The binder covered a mostly helical patch on a bacterial Hpt domain-containing protein, where tyrosines and other nonpolar side chains lay among acidic residues and a few lysines. It was a 94-residue minibinder that met this surface with its second and third helices.

Target sequence: MTGDGLSSPVDLSYLQEYTDGDTEMIASLLDVFRETVSESLEVLKSAIQDPSMASWKSAAHKLKGAAGYVGATHMKALCDTAQNMDEGTLEEKQARFNEILYSYERVTLFLKERKL

Starting binder sequence: EDFEKKAEELRKRISKSGADPKQKKRLIKFIENVMKFVDRIAEAQQSGGTSDEDKEREKKLEERAEDMISFVEIAFERIEKKAKEEKEKRRRRR

Here is the predicted structure of the unmutated complex.
């Protein structure tokens, strides 16, 4: 893969633009991003077996916002799909969770490669 | 929706809060940068970019601004919760 455009797990140019390239601010905001995603993934995972969709949708919404913030458009799209589920079987929720987790692992690796 | 109104209200709430001053300053600076970015989007729209590529770029920029404001709300809730916990710890020491 060329590593350009839509195939990249993260587009840091948006974050750099909003921070005017302030590396201390970028690092601080990425820390908040990781903390937010960690917490919300735990909630999303716990919500797989909950017949109520409330916790699932709330966690997916938070994950969607965090992904959008760092320019992880693929992860954001997966979270948007999960947020818009009005119902779901355990298998459907597990599949959505696994896709989101995998996309976050790709984001994490991308950031680690750049010492972020 | 009115991103500038939401962003300005959030900035004011953060400024008046008792949260950590360093954290407040960072979030306020970030909100100010998002507001500048929204102004740049508005200027681009006023210049009349009408191509499909221009419209798609502007849509993505609007979505990005919405994501940023939503994320700032989440980040503020976290630092506000921290500040309340610190106040409770100080009262218990007395």
């Amino acid at each position: 893969m060329t590593g350009d455009g839509l195939s990249s797990p993260v587009d840091l140019s948006y974050l750099q633009e909003y921070t005017d390239g302030d590396t201390e601010m970028i690092a601080s905001l990425l820390d908040v991003f990781r903390e937010t995603v960690s917490e919300s993934l735990e909630v999303l995972k716990s919500a797989i077996q909950d017949p109520s969709m409330a916790s699932w949708k709330s966690a997916a919404h938070k994950l969607k916002g965090a992904a959008g913030y760092v320019g992880a458009t693929h992860m954001k799209a997966l979270c948007d799909t999960a947020q818009n589920m009005d119902e779901g079987t355990l298998e459907e929720k597990q599949a959505r969770f696994n896709e989101i987790l995998y996309s976050y692992e790709r984001v994490t690796l991308f950031l680690k490669e750049r010492k972020l | 929706e009115d991103f500038e109104k939401k962003a300005e209200e959030l900035r004011k709430r953060i400024s008046k809060s008792g949260a950590d001053p360093k954290q407040k300053k960072r979030l306020i600076k970030f909100i100010e940068n998002v507001m500048k970015f929204v102004d740049r989007i508005a200027e681009a729209q006023q210049s009349g970019g009408t191509s499909d590529e221009d419209k798609e770029r502007e849509k993505k920029l609007e979505e990005r601004a919405e994501d940023m404001i939503s994320f700032v709300e989440i980040a503020f809730e976290r630092i506000e919760k921290k500040a309340k916990e610190e106040k409770e710890k100080r009262r218990r020491r007395r």

At the outset, the binder's Phe30, Met68 and Phe71 covered nonpolar ground that included the target's Tyr18, Leu29, Phe33 and Tyr69, while binder arginines and lysines paired with acidic target residues. Every structure and outcome here was computed, and none rests on a binding experiment. Each trial edited the best design so far, called the reference, and was compared with it.

## Trial 1: F37K, R64V, M68V

F37K, R64V and M68V together scored level with the starting design, which remained the reference. Binder Lys37 kept the phenylalanine's neighbors and added a salt bridge to target Asp20. On helix 3, the short valines still reached target Tyr14 and Tyr69 but lost Tyr18, which binder Val34 now touched. Gains and losses may have cancelled.

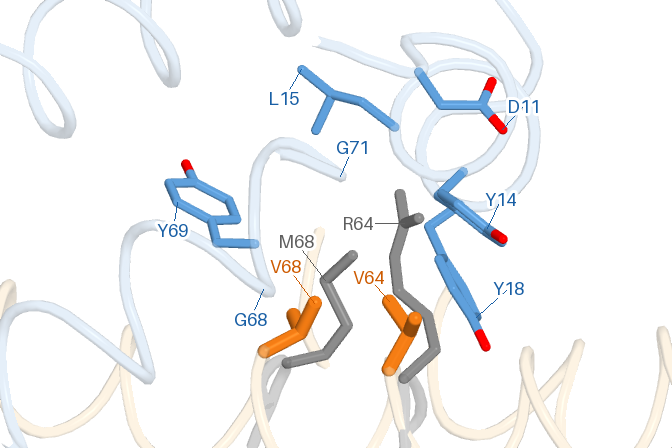
R64V and M68V near target Tyr14, Tyr18 and Tyr69, with old side chains gray, new ones orange and target residues blue. Only one of the repeated predictions is pictured each time, with dashes for its possible hydrogen bonds; a bond that most other predictions lack is treated as absent in the text.

## Trial 2: K29R, F30M, F37L, R91G

K29R, F30M, F37L and R91G were computed to be roughly neutral. Binder Arg29 preserved the lysine's pairing with target Asp22, and binder Met30 held target Leu29 and Tyr69 while releasing Tyr18. The binder's Leu37 fell out of contact, and position 91 had none to lose. Some aromatic packing on helix 2 appeared dispensable.

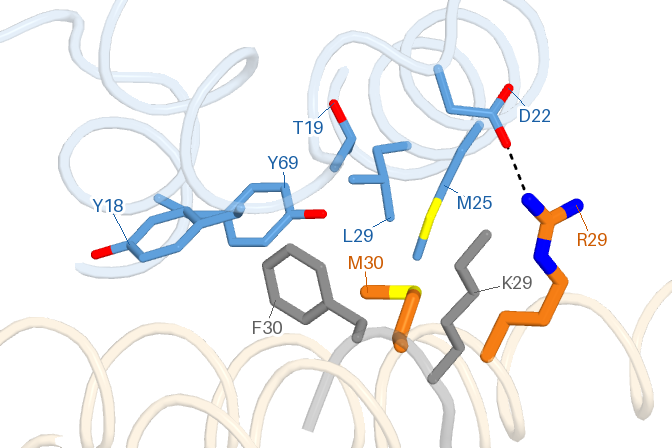
F30M and K29R beside target Asp22, Met25, Leu29 and Tyr69.

## Trial 3: K29E, R40K, R64I

The variant with K29E, R40K and R64I underperformed in silico. It could not be placed reliably on the target, so its contacts were unknown. Binder Lys29 had paired with target Asp22, making charge repulsion a plausible cause, though shortening binder Arg40 could also have disturbed its bridge to target Glu17.

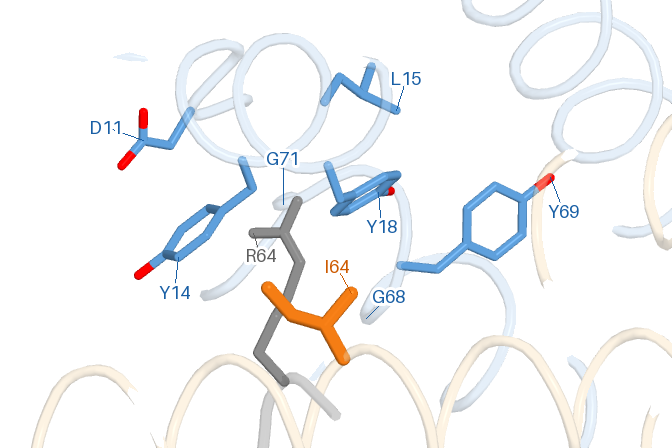
R64I with target Tyr14, Tyr18 and Tyr69.

## Trial 4: K29V, V34G, D67T, A75V

K29V, V34G, D67T and A75V scored below the reference. No dependable binding arrangement emerged. The edits removed the binder charges that had paired with target Asp22 and Lys76, and glycine may have loosened helix 2, since its flexibility generally makes helices less stable.

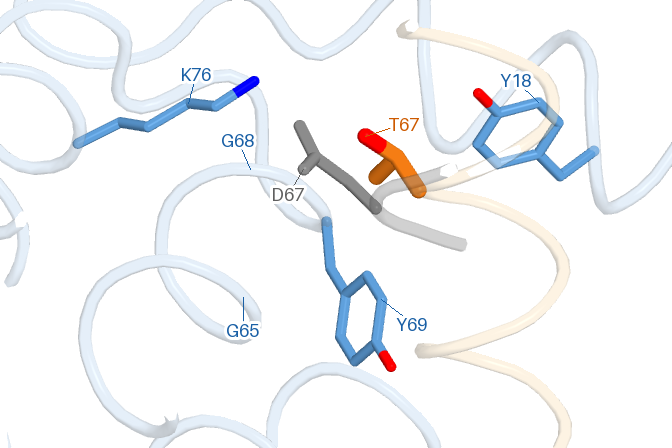
D67T near target Gly65, Gly68 and Lys76.

## Trial 5: F30Y, F37W, R64M

Combining F30Y, F37W and R64M was computed to be unfavorable. All three original side chains had rested against target Tyr18. An added hydroxyl and a larger ring might have crowded that area, but the variant's placement was too uncertain to tell.

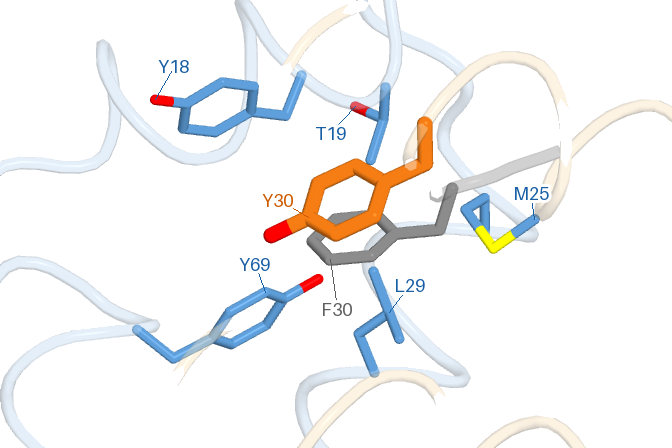
F30Y among target Tyr18, Met25, Leu29 and Tyr69.

## Trial 6: R64F, F71K

With R64F and F71K, the binder underperformed in silico. Its Phe71 had nestled among target Val32, Phe33, Ala66 and Tyr69. Burying a charged lysine there would be costly, making that edit the likelier culprit, although it was not tested alone and the modelled complex was unreliable.

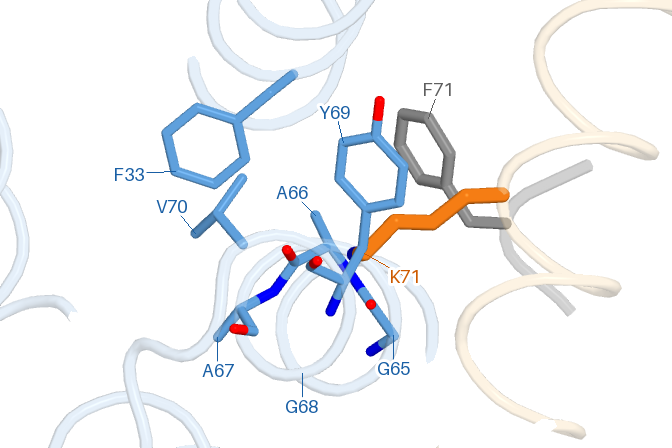
F71K, with the variant laid onto the earlier design's pose, near target Phe33, Ala66 and Tyr69.

## Trial 7: R26H, V34W, R64I, R78Y

R26H, V34W, R64I and R78Y scored on a par with the reference. Binder His26 exchanged a salt bridge to target Glu24 for a hydrogen bond to Ser28. The isoleucine retained target Tyr14, and the tryptophan found no lasting partner. Binder Tyr78 gave up the bridges to target Glu35 and Glu39, but binder Lys81 picked up Glu39, perhaps compensating.

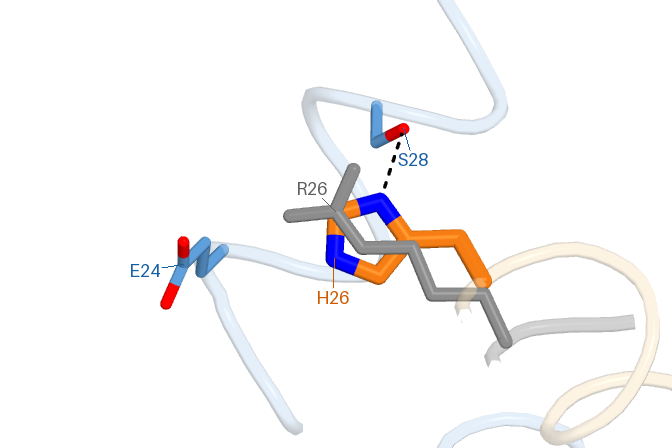
R26H beside target Glu24 and Ser28.

## Trial 8: E8K, K36R, S70T, V72T

E8K, K36R, S70T and V72T outperformed the starting design in silico by a wide margin, and all were carried forward. Unlike the serine it replaced, binder Thr70 settled against target His61 and Gly65, where its extra methyl group plausibly filled space over the glycine. Binder Arg36 traded a salt bridge with target Asp20 for a hydrogen bond to the backbone of Tyr18.

Elsewhere, binder Arg64 gained a hydrogen bond to that tyrosine, and binder Phe30 moved from it toward target Val32. Binder positions 8 and 72 stayed out of contact, but no single edit could be credited.

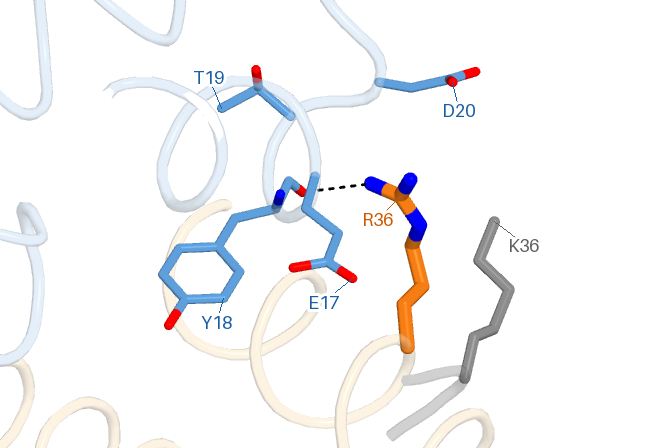
K36R alongside target Glu17, Tyr18, Thr19 and Asp20.

## Trial 9: N33A, F37L

The helix 2 edits N33A and F37L scored below the new reference. Binder Phe37 had leaned on target Tyr18, which both the leucine and the alanine only grazed. Binder Met68 also lost target Tyr69. The smaller side chains may have left these tyrosines poorly covered, though F37L had been tolerated in trial 2.

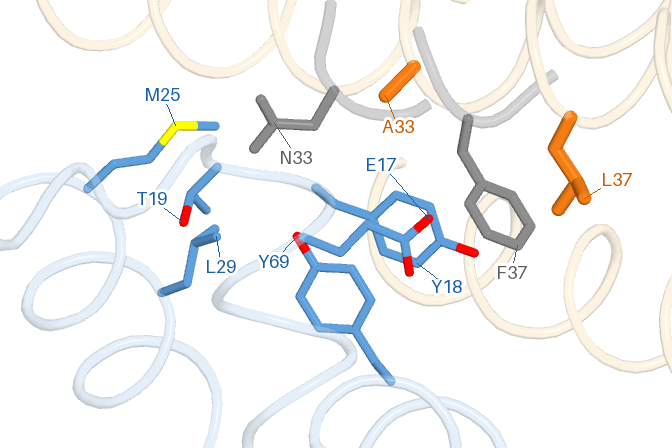
N33A and F37L near target Glu17, Tyr18 and Tyr69.

## Trial 10: F30L, R36K, R78L, K81E

F30L, R36K, R78L and K81E were computed to be unfavorable. Binder Leu30 still found nonpolar partners, and binder Lys36 returned to target Asp20. On helix 3, Leu78 lost the salt bridges to target Glu35 and Glu39. Binder Lys82 picked up Glu35, but removing positive charges and adding a negative one probably suited this acidic edge poorly.

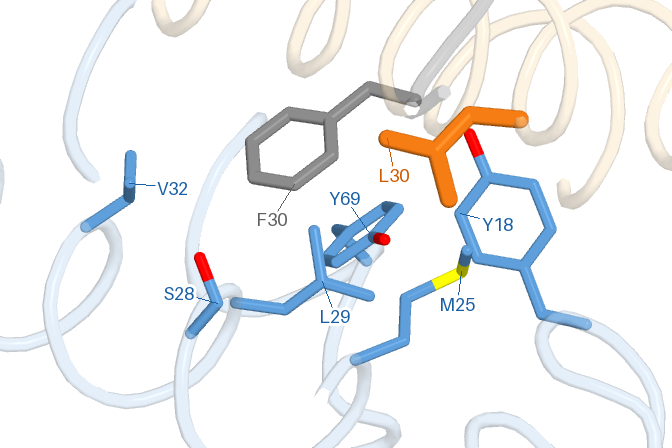
F30L among target Tyr18, Met25, Leu29 and Val32.

## Trial 11: K29R, F30H, R64Y, R78D

The set K29R, F30H, R64Y and R78D underperformed in silico. The binder shifted, with its His30 and Tyr64 hydrogen bonding to target Tyr69 and its Arg40 losing target Glu17. Binder Asp78 paired with target Lys62 but sat close to the like charge of Glu39. The new polar contacts apparently failed to repay the disrupted charge pairing.

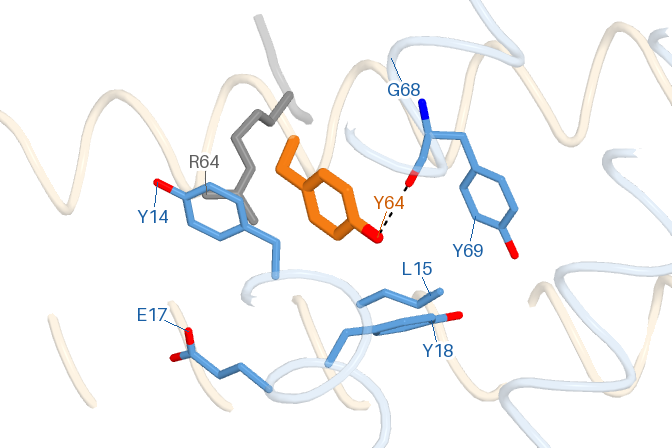
R64Y beside target Tyr14, Tyr18 and Tyr69.

## Trial 12: K29R, R78F

Together, K29R and R78F scored below the reference. Binder Arg29 gained a salt bridge to target Asp22, while binder Phe78 lay across target Glu35, Thr36 and Glu39 with no charge to offer. Losing the arginine's salt bridges there seemed the likelier cost.

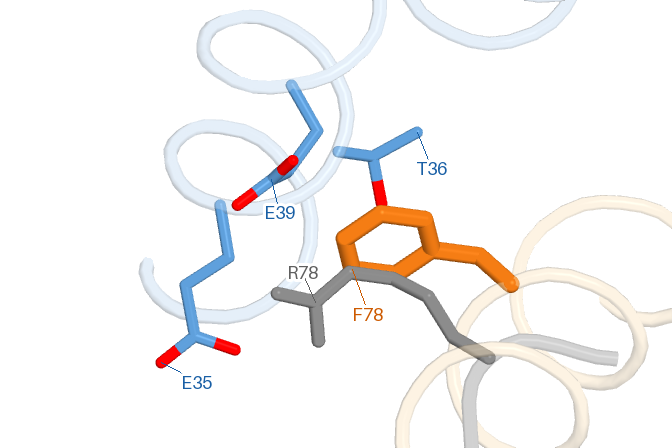
R78F with target Glu35, Thr36 and Glu39.

## Trial 13: F30M, E63S, K87A

F30M, E63S and K87A were computed to be favorable and entered the reference. Binder Ser63 hydrogen bonded to target Lys76, which the glutamate had only brushed. Binder Met30 kept target Leu29 but let go of Met25 and Val32, and binder Asn33 regained its hydrogen bond to the backbone of target Tyr18. Flexible methionine may have let helix 2 settle, though its share of the gain was not isolated. Binder position 87 remained outside the interface.

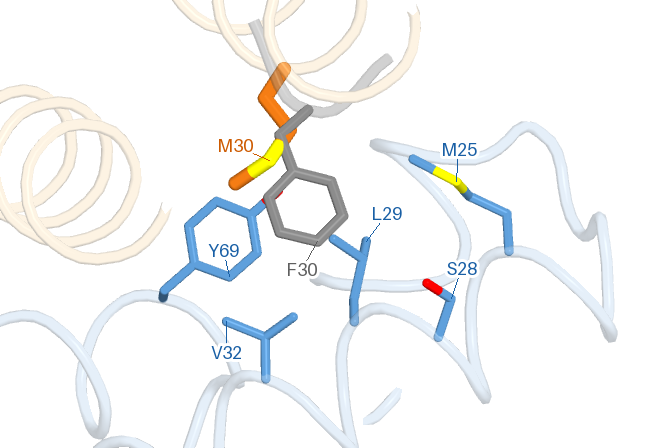
F30M near target Met25, Leu29, Val32 and Tyr69.

## Trial 14: R64Q, D67S, I74L

R64Q, D67S and I74L, all on helix 3, scored far below the reference. Binder Arg64 had engaged target Tyr14, Glu17 and Tyr18, whereas glutamine turned to the target's Gly68 backbone and Lys76. Binder Ser67 lost the aspartate's salt bridge to that lysine. Because the leucine kept the isoleucine's partners, the missing charges were the more plausible explanation.

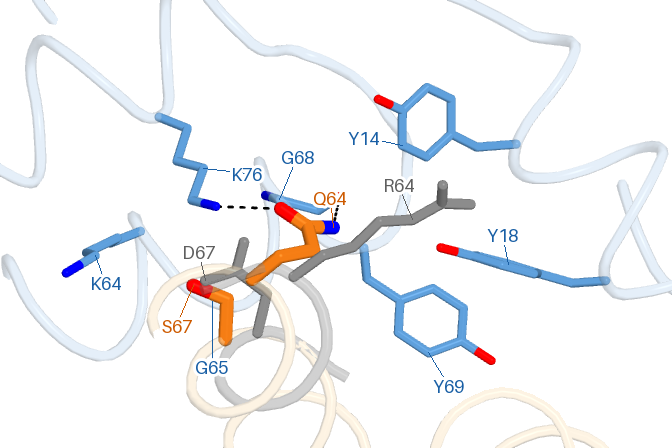
D67S and R64Q near target Tyr14, Tyr18, Gly68 and Lys76.

## Trial 15: K29R, F76L

K29R with F76L outperformed the reference in silico, and both edits were kept. Binder Lys29 had merely skimmed target Met25, but the longer arginine hydrogen bonded to the backbone of target Thr19. Binder Arg26 also gained packing against target Leu29 and Val32. Binder position 76 made no lasting contact either way, yet could have acted through the fold. K29R had earlier appeared in neutral and unfavorable sets, so any benefit may depend on its surroundings.

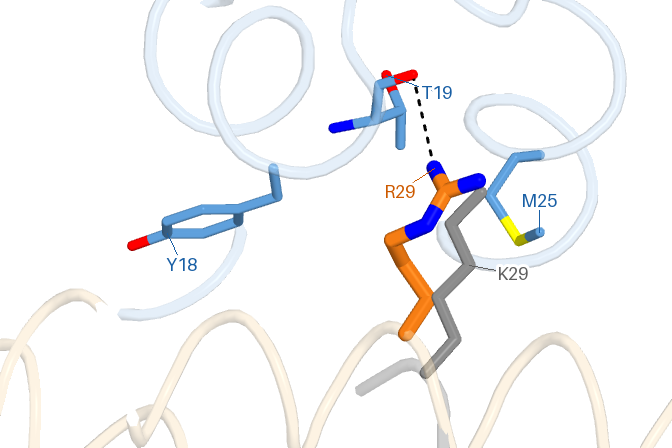
K29R beside target Tyr18, Thr19 and Met25.

## Trial 16: R40Y, F71L, I74A, A75V

R40Y, F71L, I74A and A75V were computed to be strongly unfavorable. The binder changed position, and its Tyr40 offered nothing in place of the bridge to target Glu17. Binder Leu71 no longer reached target Val32, Phe33 or Ala66, and binder Ala74 lost target Thr36 and Lys62. The new valine did meet Val32, but helix 3 had probably lost too much bulk to stay seated.

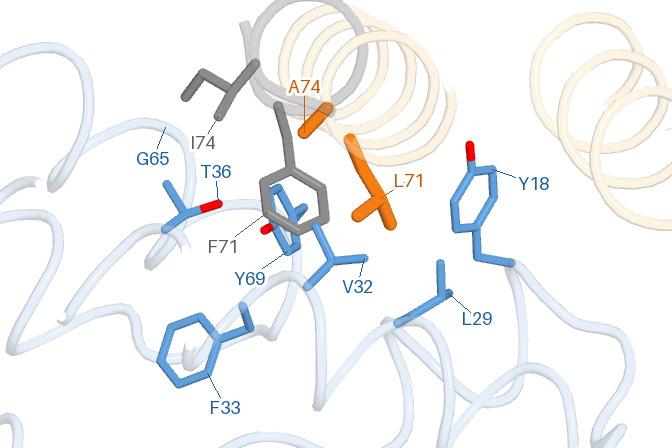
F71L and I74A among target Leu29, Val32, Phe33, Thr36 and Tyr69.

## Trial 17: E53A, R78F, K82R

The design carrying E53A, R78F and K82R underperformed heavily in silico. Binder Phe78 hardly reached target Glu39, where arginine had bridged both it and Glu35. Binder positions 53 and 82 had no stable target partners, so suspicion again fell on the lost charge, although indirect effects remained possible.

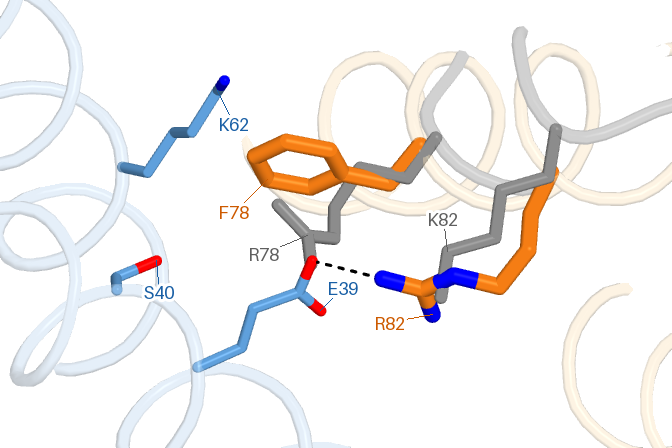
R78F and K82R, with the old binder laid onto the new pose, near target Glu39, Ser40 and Lys62.

## Trial 18: R26M, R29Y, M30F, R78K

R26M, R29Y, M30F and R78K scored far below the reference. Nonpolar packing largely survived, but binder Met26 and Tyr29 lost the arginines' hydrogen bonds to target Ser28 and Thr19. Binder Lys78 bridged target Glu39 but no longer Glu35. Packing alone seemed a poor substitute for these polar links.

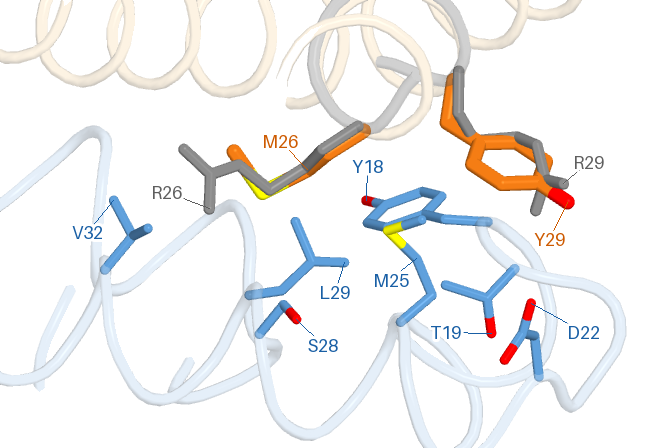
R26M and R29Y near target Thr19, Asp22, Met25 and Ser28.

## Trial 19: E80V, K82R

E80V and K82R were computed to be unfavorable. Neither helix 3 position held on to the target before or after. Binder Arg29 gained target Asp22 and Met25, while binder Arg26 lost target Val32. These contacts did not clearly explain the result.

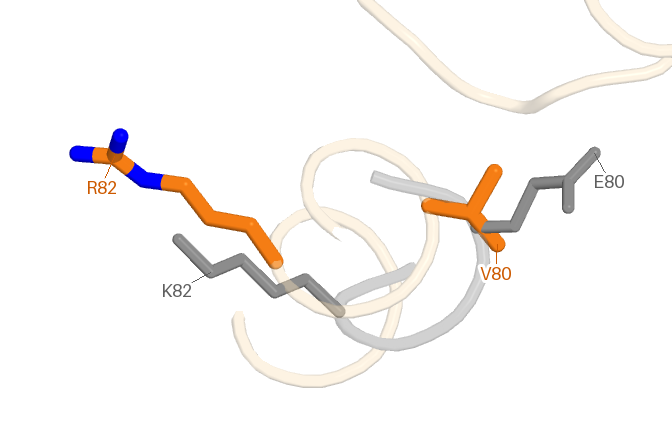
K82R and E80V, with no target residue close enough to be drawn.

## The resulting design

The best design came from trial 15 and scored far above the start, with a confidently predicted interface. It carried E8K, K29R, F30M, K36R, E63S, S70T, V72T, F76L and K87A.

Final binder sequence: EDFEKKAKELRKRISKSGADPKQKKRLIRMIENVMRFVDRIAEAQQSGGTSDEDKEREKKLESRAEDMITFTEIALERIEKKAKEEAEKRRRRR

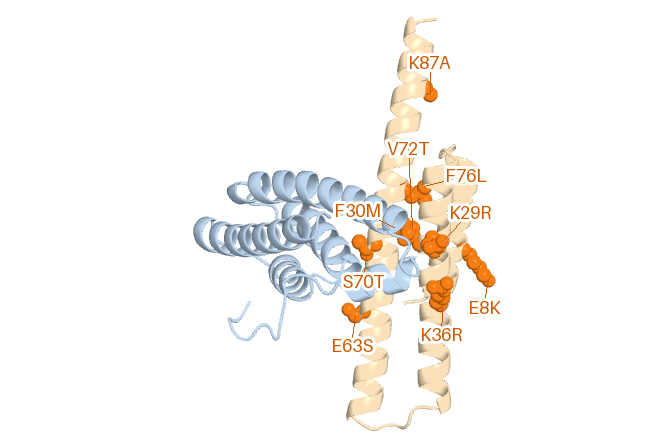
The whole final complex, with the target pale blue, the binder pale orange and side chains that differ from the start as orange spheres.

## What this target wants

The predictions favored a nonpolar center ringed by charged and hydrogen-bonding side chains, though grouped edits make each position's role an inference. In the center, binder Phe71 filled the space among target Val32, Phe33, Ala66 and Tyr69, supported by the binder's Met30, Met68 and Ile74. Binder Thr70 covered target His61 and Gly65, while binder Asn33 and Phe37 engaged target Tyr18.

Around the rim, they favored binder arginines: Arg78 for target Glu35 and Glu39, Arg40 and Arg64 for Glu17, Arg36 for Asp20, and Arg26 and Arg29 for hydrogen bonds to Ser28 and Thr19. Target Lys76 suited acidic or small polar partners, supplied by binder Asp67 and Ser63.

Binder positions 26, 37, 64, 68 and 78 tolerated some replacements early on, although losing Arg78 was neutral only when a nearby lysine took over target Glu39. Otherwise, the predictions argued against combinations that put a charged or smaller residue at binder position 71, placed acids at 29 or 78, removed the charge at 67, or traded the rim's polar links for packing alone.